User: The target is a uracil-DNA glycosylase-like domain-containing protein, possibly one domain of it. Related enzymes remove uracil from DNA. Here is its sequence: MTKGNQAVRKSAIPPETDLEGHQWPNEVRFTPYWGDLYWGGTEGRRVLLLGESHYRREGTSDSLEVTRPFTQDHFREMALPVRNGRDGPFFKALDLILTGRQDYQLQDAAAAWRRVAFLNLSQAFAGSQANHRPRNQALRDGGDVLVRDILPVLRPDVVLVLGRTAWRFFSHGEPRPGLEPFIAQQVNRGAGKRRYIESREVWSLDYTGGSALMTWVYHPSWNVDTWQDRAGALRHLISFAKQC
The starting binder is a 72-residue minibinder: MDKLNEYQKRIDKLYQNGNASFDELKDVVDEFISEVSKDYDLVYLVSALLDYLDAEYDEEEVDRVIDYVYED

Co-folded model of the target and the binder:
Amino acid sequence: MTKGNQAVRKSAIPPETDLEGHQWPNEVRFTPYWGDLYWGGTEGRRVLLLGESHYRREGTSDSLEVTRPFTQDHFREMALPVRNGRDGPFFKALDLILTGRQDYQLQDAAAAWRRVAFLNLSQAFAGSQANHRPRNQALRDGGDVLVRDILPVLRPDVVLVLGRTAWRFFSHGEPRPGLEPFIAQQVNRGAGKRRYIESREVWSLDYTGGSALMTWVYHPSWNVDTWQDRAGALRHLISFAKQC
Amino acid sequence: MDKLNEYQKRIDKLYQNGNASFDELKDVVDEFISEVSKDYDLVYLVSALLDYLDAEYDEEEVDRVIDYVYED
Repeated sequence: MTKGNQAVRKSAIPPETDLEGHQWPNEVRFTPYWGDLYWGGTEGRRVLLLGESHYRREGTSDSLEVTRPFTQDHFREMALPVRNGRDGPFFKALDLILTGRQDYQLQDAAAAWRRVAFLNLSQAFAGSQANHRPRNQALRDGGDVLVRDILPVLRPDVVLVLGRTAWRFFSHGEPRPGLEPFIAQQVNRGAGKRRYIESREVWSLDYTGGSALMTWVYHPSWNVDTWQDRAGALRHLISFAKQC
Repeated sequence: MDKLNEYQKRIDKLYQNGNASFDELKDVVDEFISEVSKDYDLVYLVSALLDYLDAEYDEEEVDRVIDYVYED
């Protein structure tokens, strides 16, 4: 008797969700950005980039009318081969991470952005009129909304968490042992001389209808010549997802 | 980006003669938050400054600073 039921447990490719027509629950105050080629993935795997929080200017309303399009409005031009709006440290670093090449052309970055999704973890603006800082409860609540209401719709294969603060307050998923090793890279840690190690935990993140492999990287805007480590982390995560 | 680099240098100065205290780090980070809150295109850099502290200096104290900054 041959044990051939492994094929039964392999994921069928789930049907694509009609993202344009999806009726998001009110708890999803910021709908995600997704590229028009998201379902084809990056090297055949769906990638969600997960940031921390949107910040608002004083006086900006936090009504659903304002928040619902906010992420898409700030990210949609990244999928176009234009320089405008991408020169900030956050977007420049993400272009490098997604393309994996310092000498990329704008067309390369745009093509990469067409194939990924992005969302911030918090469903509330940071920097309210009474408090200009994000709040850990908003980040934790955002994690619940993400897993319950967003991941079943986007169905990512991998989630890359952008920065220690988003990672610190995200409490879903479980460690996936045996996938943690990344290339160690030595970085000078000031007078203390601590070694920077790219060995990061890889986690499995279950959601209704699927699961993703997940890890974190230092915030993209931090540019101590380590964008290559972040690009490597993403590439390894995609490679691991292909093996699953 | 000039603001992030300026405050990274201020953290560098705190560590020139040894480890910085939590109170010193807290004060620099509070000042950075106050400064970048005046320009909401830059407020998202708070996480980048905290990651700089972790990557370059003090992994253990960064969690205390994060918990302080994000407390409810």
What does the target's site look like?

Advisor: It is mostly basic and aromatic. Helices offer R164, R168, F90 and F169, while loops add R56, R57, R133, R194, Y55, Y218 and W222. E52 is an acidic spot. The binder's helix 3, roughly residues 40 to 56, lies across much of this surface, and helix 4 brings D63, D67 and Y70. Structures and outcomes here are all model predictions, so experiments could show different binding effects.

User: The first step makes two changes in helix 3, Y40P and D54E. What happens?

Advisor: Y40 packs on the target's R56 and R57 and hydrogen-bonds to H132. D54 pairs its charge with R164 and also meets Y218 and R194. The double variant is a far poorer predicted binder, so the parent sequence stays. P40 has no steady target contact, while E54 keeps R164 and adds R168 but loses Y218 and R194. Proline fits poorly inside a helix, which may contribute, though the two changes aren't separated.

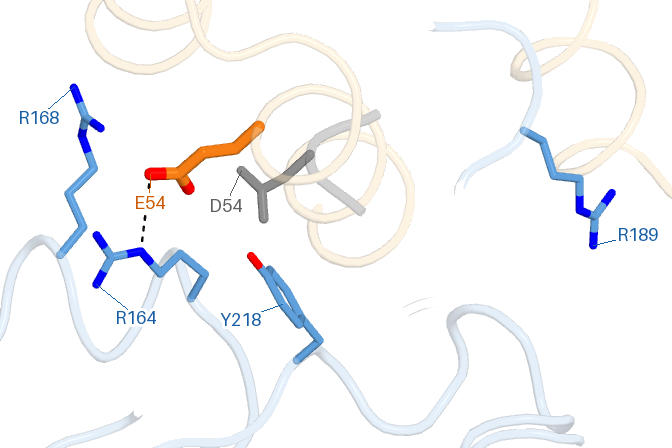
Close-up of D54E with the target's R164, R168, R189 and Y218; the old side chain is gray, the new one orange and the target blue. Throughout, dashed lines are the polar contacts of just the one model drawn; a bond that most other predictions lack is treated as absent in the text.

User: Next, V43M alone, also in helix 3?

Advisor: V43 packs on the target's Y55. With methionine there, the design is a better predicted binder and becomes the parent sequence. M43 keeps Y55 and adds H132, probably because its side chain is longer and still greasy.

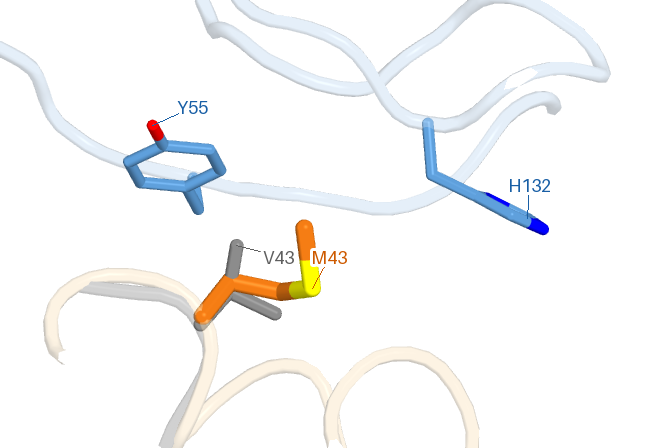
Close-up of V43M with the target's Y55 and H132.

User: On that parent sequence, what about Y52V in helix 3, D58W in the following loop and Y68E in helix 4?

Advisor: Y52 packs on the target's W222, D58 forms a salt bridge with R194, and Y68 packs on and hydrogen-bonds to R133. Together the changes give a far poorer predicted binder, and the parent sequence is kept. The model finds no dependable pose, so new contacts can't be read. D58W does remove a negative charge facing an arginine, but blame can't be assigned among the three.

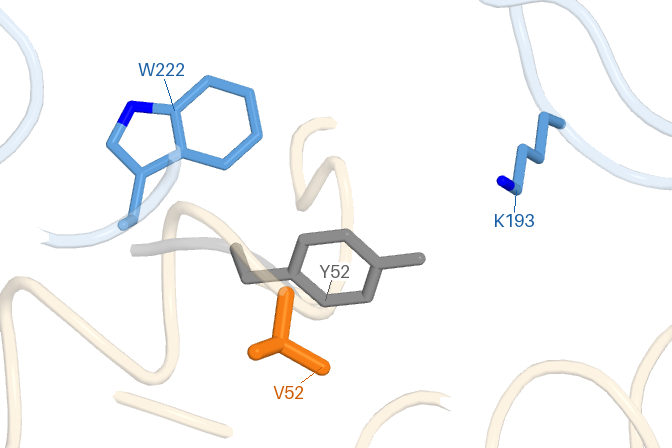
Close-up of Y52V, laid onto the earlier design's pose, with the target's K193 and W222.

User: And Y40F and L50V in helix 3, with Y57P in the loop after it?

Advisor: In this parent, Y40 packs on the target's Y55, R56, R57, G127 and H132, with hydrogen bonds to H132 and the backbone of G127. L50 packs on T165, and Y57 on G192 and K193. The triple variant is a far poorer predicted binder and isn't carried forward. Its placement is too uncertain to interpret. Proline's rigidity at 57 is one possible cause, but nothing isolates it.

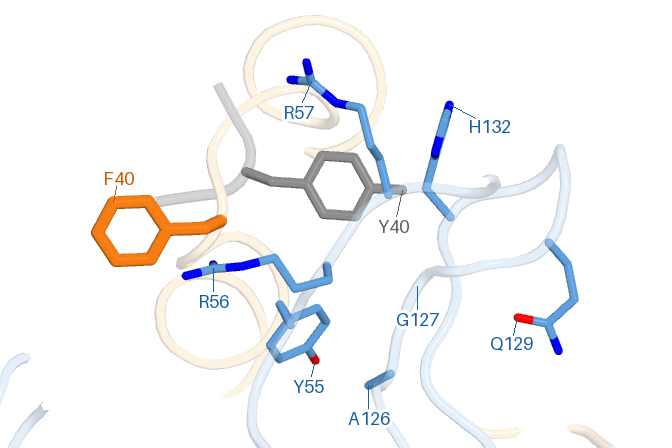
Close-up of Y40F, laid onto the earlier design's pose, with the target's Y55, R56, R57, A126, G127, Q129 and H132.

User: Then L50M by itself?

Advisor: L50 packs on the target's T165, and M50 does too. Even so, this is a poorer predicted binder, and the parent sequence remains. Elsewhere, D51 gains a hydrogen bond to the backbone of T165, while Y40 loses Y55 and D54 loses its packing on R164. With contacts both gained and lost, the cause stays unclear.

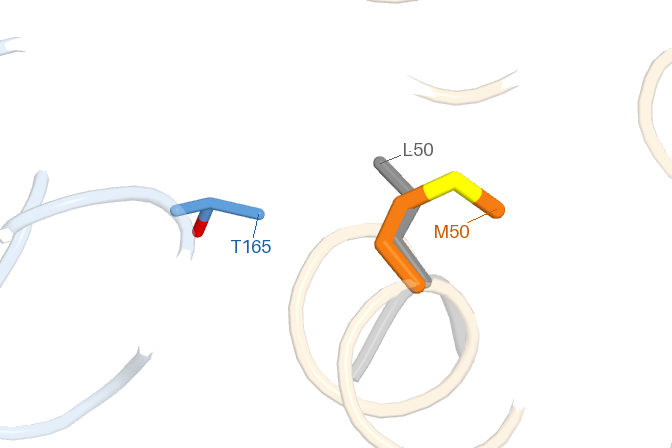
Close-up of L50M with the target's T165.

User: The next step moves to the first two helices, with D12N and D30E. How do they fare?

Advisor: D12 forms a salt bridge with the target's K193, while D30 only grazes R133. The pair is a far poorer predicted binder, leaving the parent sequence in place, and no trustworthy pose emerges. Asparagine has no charge to pair with K193, which may matter, but D30E changes at the same time.

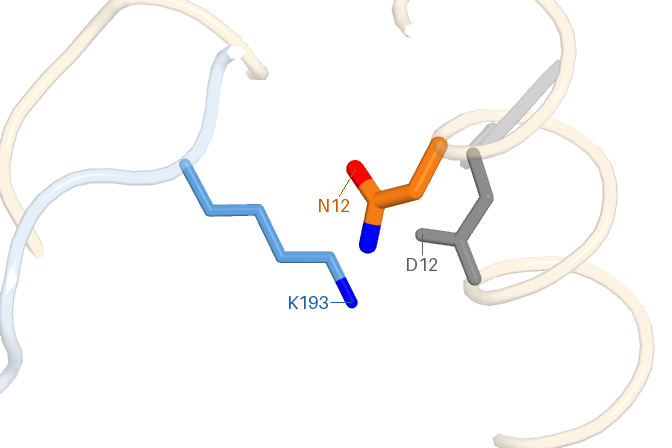
Close-up of D12N, laid onto the earlier design's pose, with the target's K193.

User: What if two helix 3 tyrosines become histidine, Y44H and Y52H?

Advisor: Y44 packs on the target's F90 and H219, and Y52 on W222. The double variant is a better predicted binder and becomes the parent sequence. H44 gives up F90 but keeps H219 and hydrogen-bonds to S221; H52 still packs on W222 and now hydrogen-bonds to it. Histidine probably suits both places by being aromatic and polar at once, though the two aren't tested apart. D12 loses its salt bridge to K193 here, so that contact isn't indispensable.

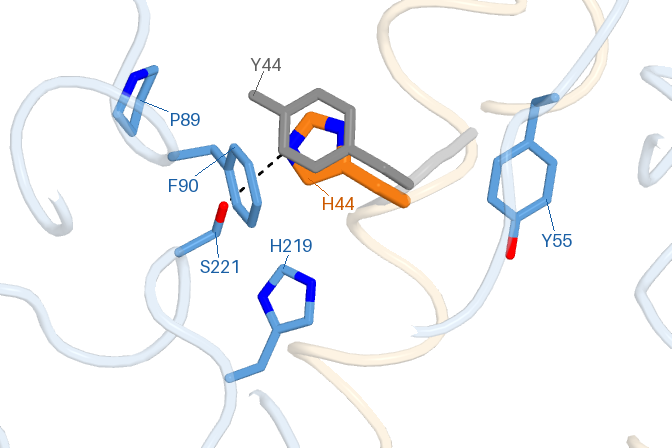
Close-up of Y44H with the target's Y55, P89, F90, H219 and S221.

User: Near the end of the chain, what does E71K do?

Advisor: E71 makes only slight contact with the target's N136. The variant is an equal predicted binder, near enough, so the parent sequence stays. K71 touches N136 just as lightly, which probably explains why reversing the charge matters so little.

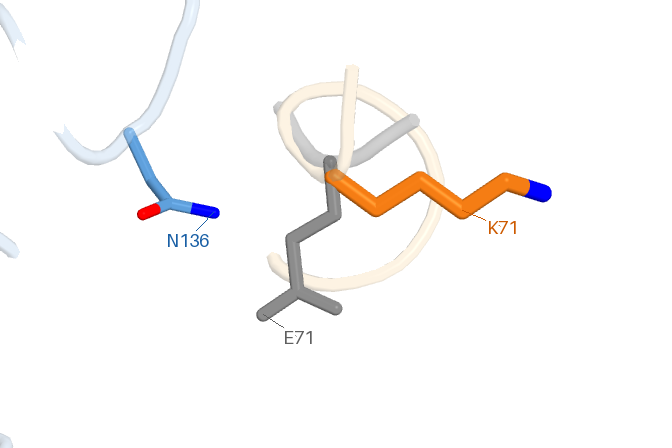
Close-up of E71K with the target's N136.

User: Now A55V in helix 3 and D63Y in helix 4?

Advisor: A55 packs on the target's Y218 and W222, and D63 forms a salt bridge with R168. Together the changes make a far poorer predicted binder, and the parent sequence holds. No reliable pose is available. Tyrosine can't replace aspartate's charge beside R168, a likely cost, although A55V may contribute too.

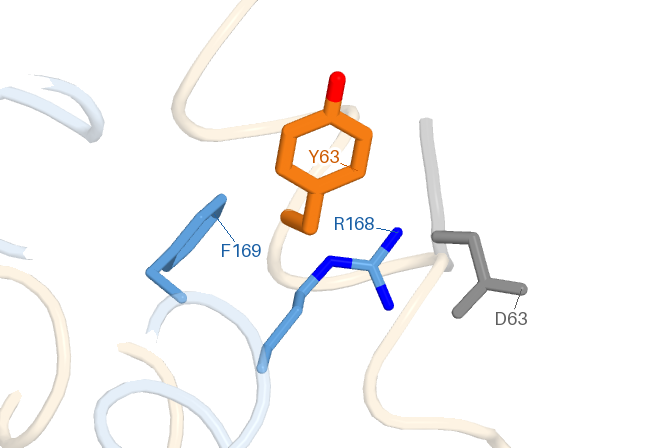
Close-up of D63Y, laid onto the earlier design's pose, with the target's R168 and F169.

User: How about S37E in helix 2, with D51N and E56D in helix 3?

Advisor: S37 packs on the target's S128 and Q129 and hydrogen-bonds to the backbone of S128. D51 hydrogen-bonds to the backbone of R164 and H219 and packs on Y218, while E56 lightly touches R189 and W222. This is a far poorer predicted binder, so nothing is carried forward, and the modelled placement can't be trusted. Losing D51's negative charge near R164 may hurt, but the three changes are not separated.

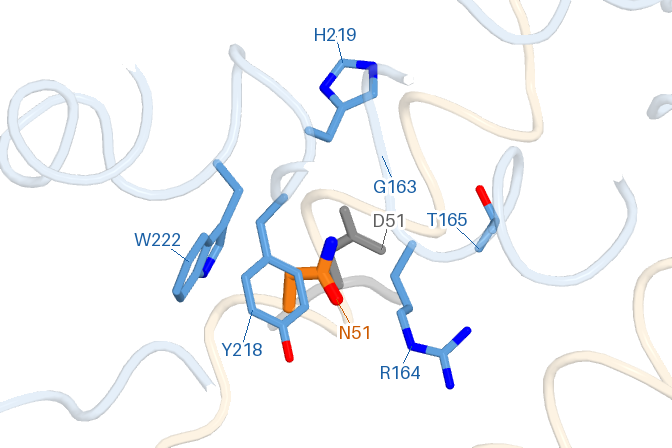
Close-up of D51N, laid onto the earlier design's pose, with the target's G163, R164, T165, Y218, H219 and W222.

User: And V69E with Y70R, at the end of helix 4?

Advisor: V69 packs on the target's R133. Y70 packs among E52, P134, L139, T165 and F169, hydrogen-bonds to E52 and T165, and joins N136 backbone to backbone. The double variant is a far poorer predicted binder; the parent sequence stays. The model offers no firm pose. Arginine lacks the aromatic ring that packs in this pocket, a plausible loss, but V69E is present as well.

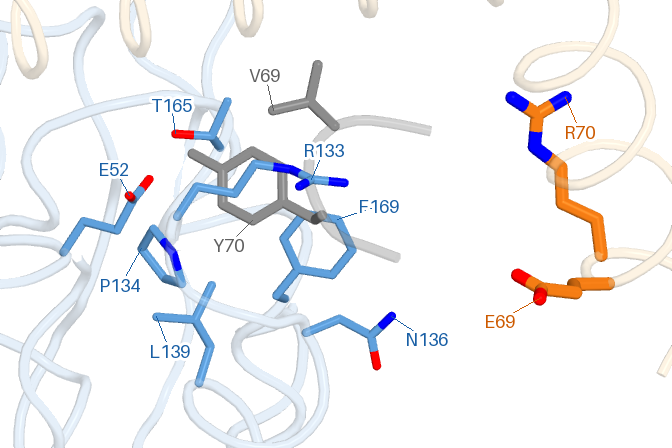
Close-up of Y70R and V69E, laid onto the earlier design's pose, with the target's E52, R133, P134, N136, L139, T165 and F169.

User: Does S47H, alone in helix 3, change much?

Advisor: S47 hydrogen-bonds to the target's E52 and packs on H219. Histidine makes a poorer predicted binder, so serine stays in the parent sequence. Yet H47 touches more: it keeps E52 and H219 and adds Y55 and P134. The larger ring may crowd a spot that suits a small side chain, so extra contacts need not mean a better design.

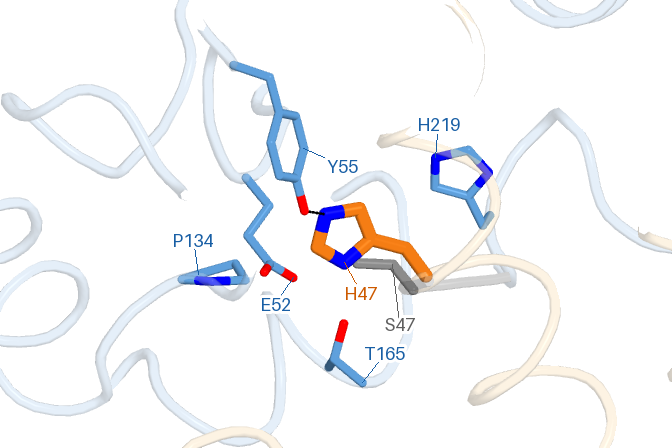
Close-up of S47H with the target's E52, Y55, P134, T165 and H219.

User: What of three helix 3 changes together, Y40V, V46I and E56M?

Advisor: Y40 packs on the target's Y55, R56 and R57, V46 has no steady contact, and E56 only brushes R189 and W222. The combination is a better predicted binder and becomes the parent sequence. V40 keeps all three of Y40's partners, I46 lightly reaches Y55 and H132, and M56 now packs on W222. Greasy methionine probably suits that aromatic surface better than charged glutamate, but the gain belongs to the trio.

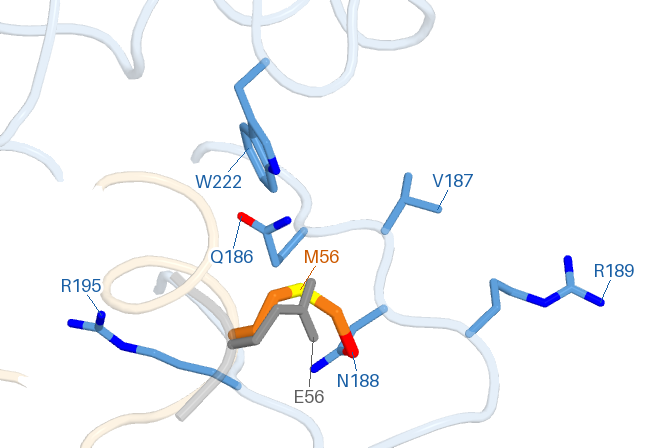
Close-up of E56M with the target's Q186, V187, N188, R189, R195 and W222.

User: From there, I33V and S37D in helix 2, plus D63L in helix 4?

Advisor: I33 lightly touches the target's H132 and R133, S37 packs on H132, and D63 pairs with R168. The triple variant is a poorer predicted binder, and the parent sequence is retained. V33 packs on R133, but D37 only grazes H132 and L63 only grazes R164 and R168. Uncharged leucine can't keep the salt bridge, a likely part of the loss.

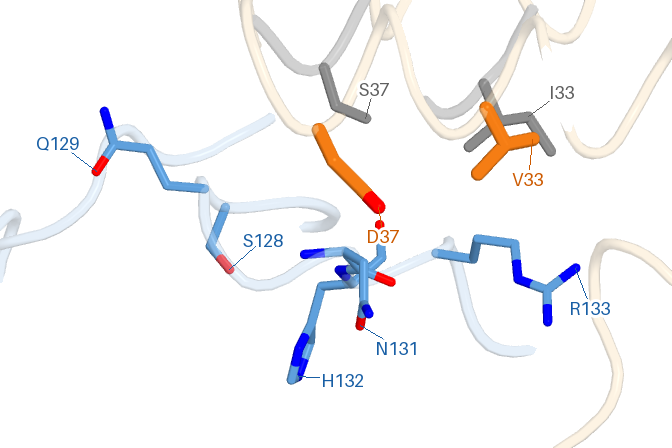
Close-up of S37D and I33V with the target's S128, Q129, N131, H132 and R133.

User: Y15F in helix 1 and D58E in the loop?

Advisor: Neither Y15 nor D58 has a steady target contact in this parent. The result is about as good a predicted binder, and the parent sequence stays. F15 and E58 make no steady contact either, which fits the small effect.

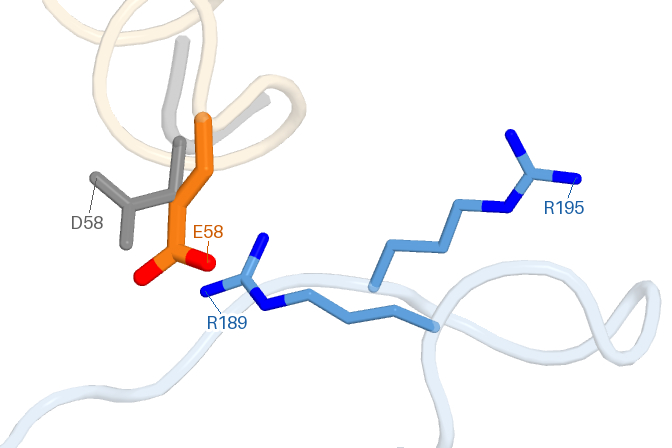
Close-up of D58E with the target's R189 and R195.

User: Then D54S in helix 3 with Y70H in helix 4?

Advisor: D54 has a salt bridge with the target's R164 and a hydrogen bond to Y218; Y70 fills the same pocket as before. Changing both yields a poorer predicted binder, which is set aside. S54 only packs on R164. H70 keeps P134, T165, F169 and the backbone link to N136, but loses E52 and L139. Serine has no charge for R164, which probably costs something, though Y70H may also count.

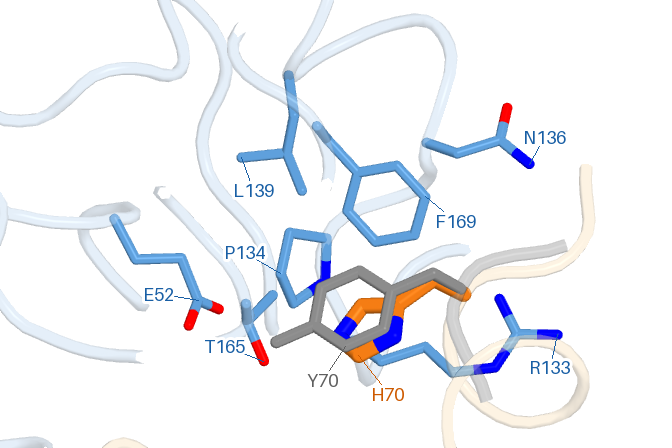
Close-up of Y70H with the target's E52, R133, P134, N136, L139, T165 and F169.

User: What about M1E at the start of the chain, with S47E and A55L in helix 3?

Advisor: M1 packs on the target's P89, S47 hydrogen-bonds to E52, and A55 packs on Y218 and W222. The set is a far poorer predicted binder, and the parent sequence stands. E1 still meets P89. E47 gains hydrogen bonds to Y55 and H219 but sits near E52, and L55 trades W222 for W216. Like charges at E47 and E52 probably repel, though the other changes may add to the damage.

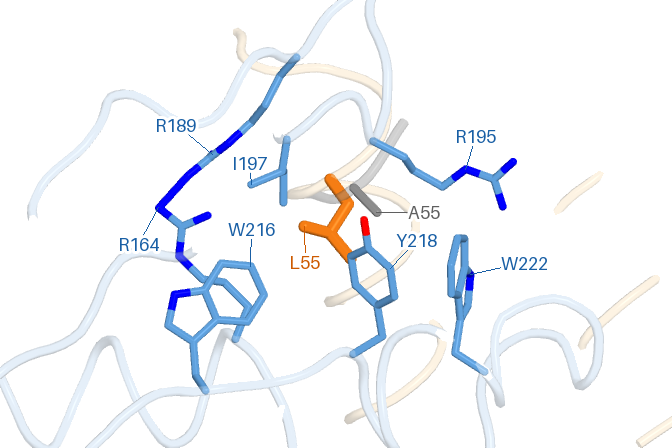
Close-up of A55L with the target's R164, R189, R195, I197, W216, Y218 and W222.

User: And H44Q, S47N and A48L, all in helix 3?

Advisor: H44 packs on the target's F90 and H219 and hydrogen-bonds to S221, S47 meets E52 and H219, and A48 packs on H219, S221 and W222. With all three changed, the design is a far poorer predicted binder and isn't adopted. The pose shifts, and none of the new residues holds a steady contact. Leucine's extra bulk in place of alanine may help push the helix away, but the changes can't be told apart.

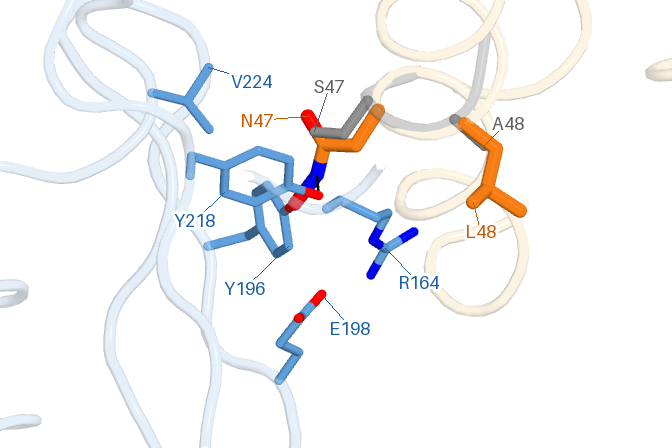
Close-up of S47N and A48L, with the old binder laid onto the new pose and the target's R164, Y196, E198, Y218 and V224.

User: So which design is the overall best?

Advisor: It is the parent sequence carrying Y40V, V43M, Y44H, V46I, Y52H and E56M, a far better predicted binder than the starting design: MDKLNEYQKRIDKLYQNGNASFDELKDVVDEFISEVSKDVDLMHLISALLDHLDAMYDEEEVDRVIDYVYED

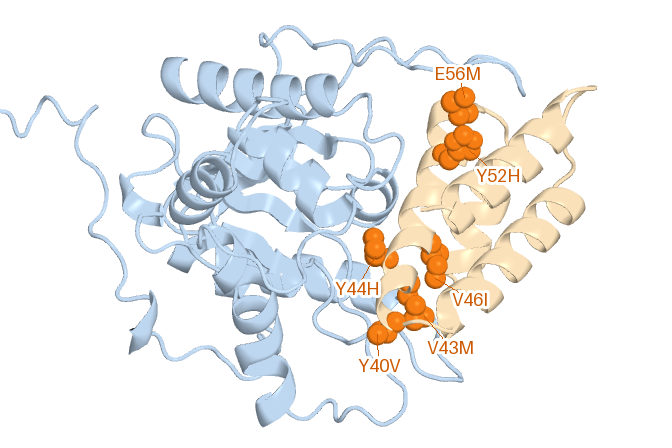
The whole final complex, with the target pale blue, the binder pale orange and the side chains that differ from the start shown as orange spheres.

User: What does this target want from a binder?

Advisor: The predictions favor a helix 3 that mixes greasy, aromatic, small and acidic side chains. M43 has the clearest support, reaching Y55 and H132. H44 and H52 suit H219, S221 and W222, and M56 covers W222, but those gains came in combinations. Position 50 favors leucine over methionine, and position 47 favors small serine over histidine. Alanine at 48 and 55 also looks preferable to bulkier residues, though those were never tested alone.

Acids belong opposite the arginines: D54 facing R164, and D63 and D67 facing R168. Replacing D54 or D63 always accompanied a loss, but never as a lone change, and D67 is untested. D51 and Y70 likewise look worth keeping, Y70 for its aromatic pocket and its hydrogen bonds to E52 and T165.

It seems wise to avoid negative charge near E52, proline within helix 3 and bulk where the helix sits close. Positions 15, 58 and 71 look more forgiving, at least for the mild swaps Y15F and D58E and for E71K.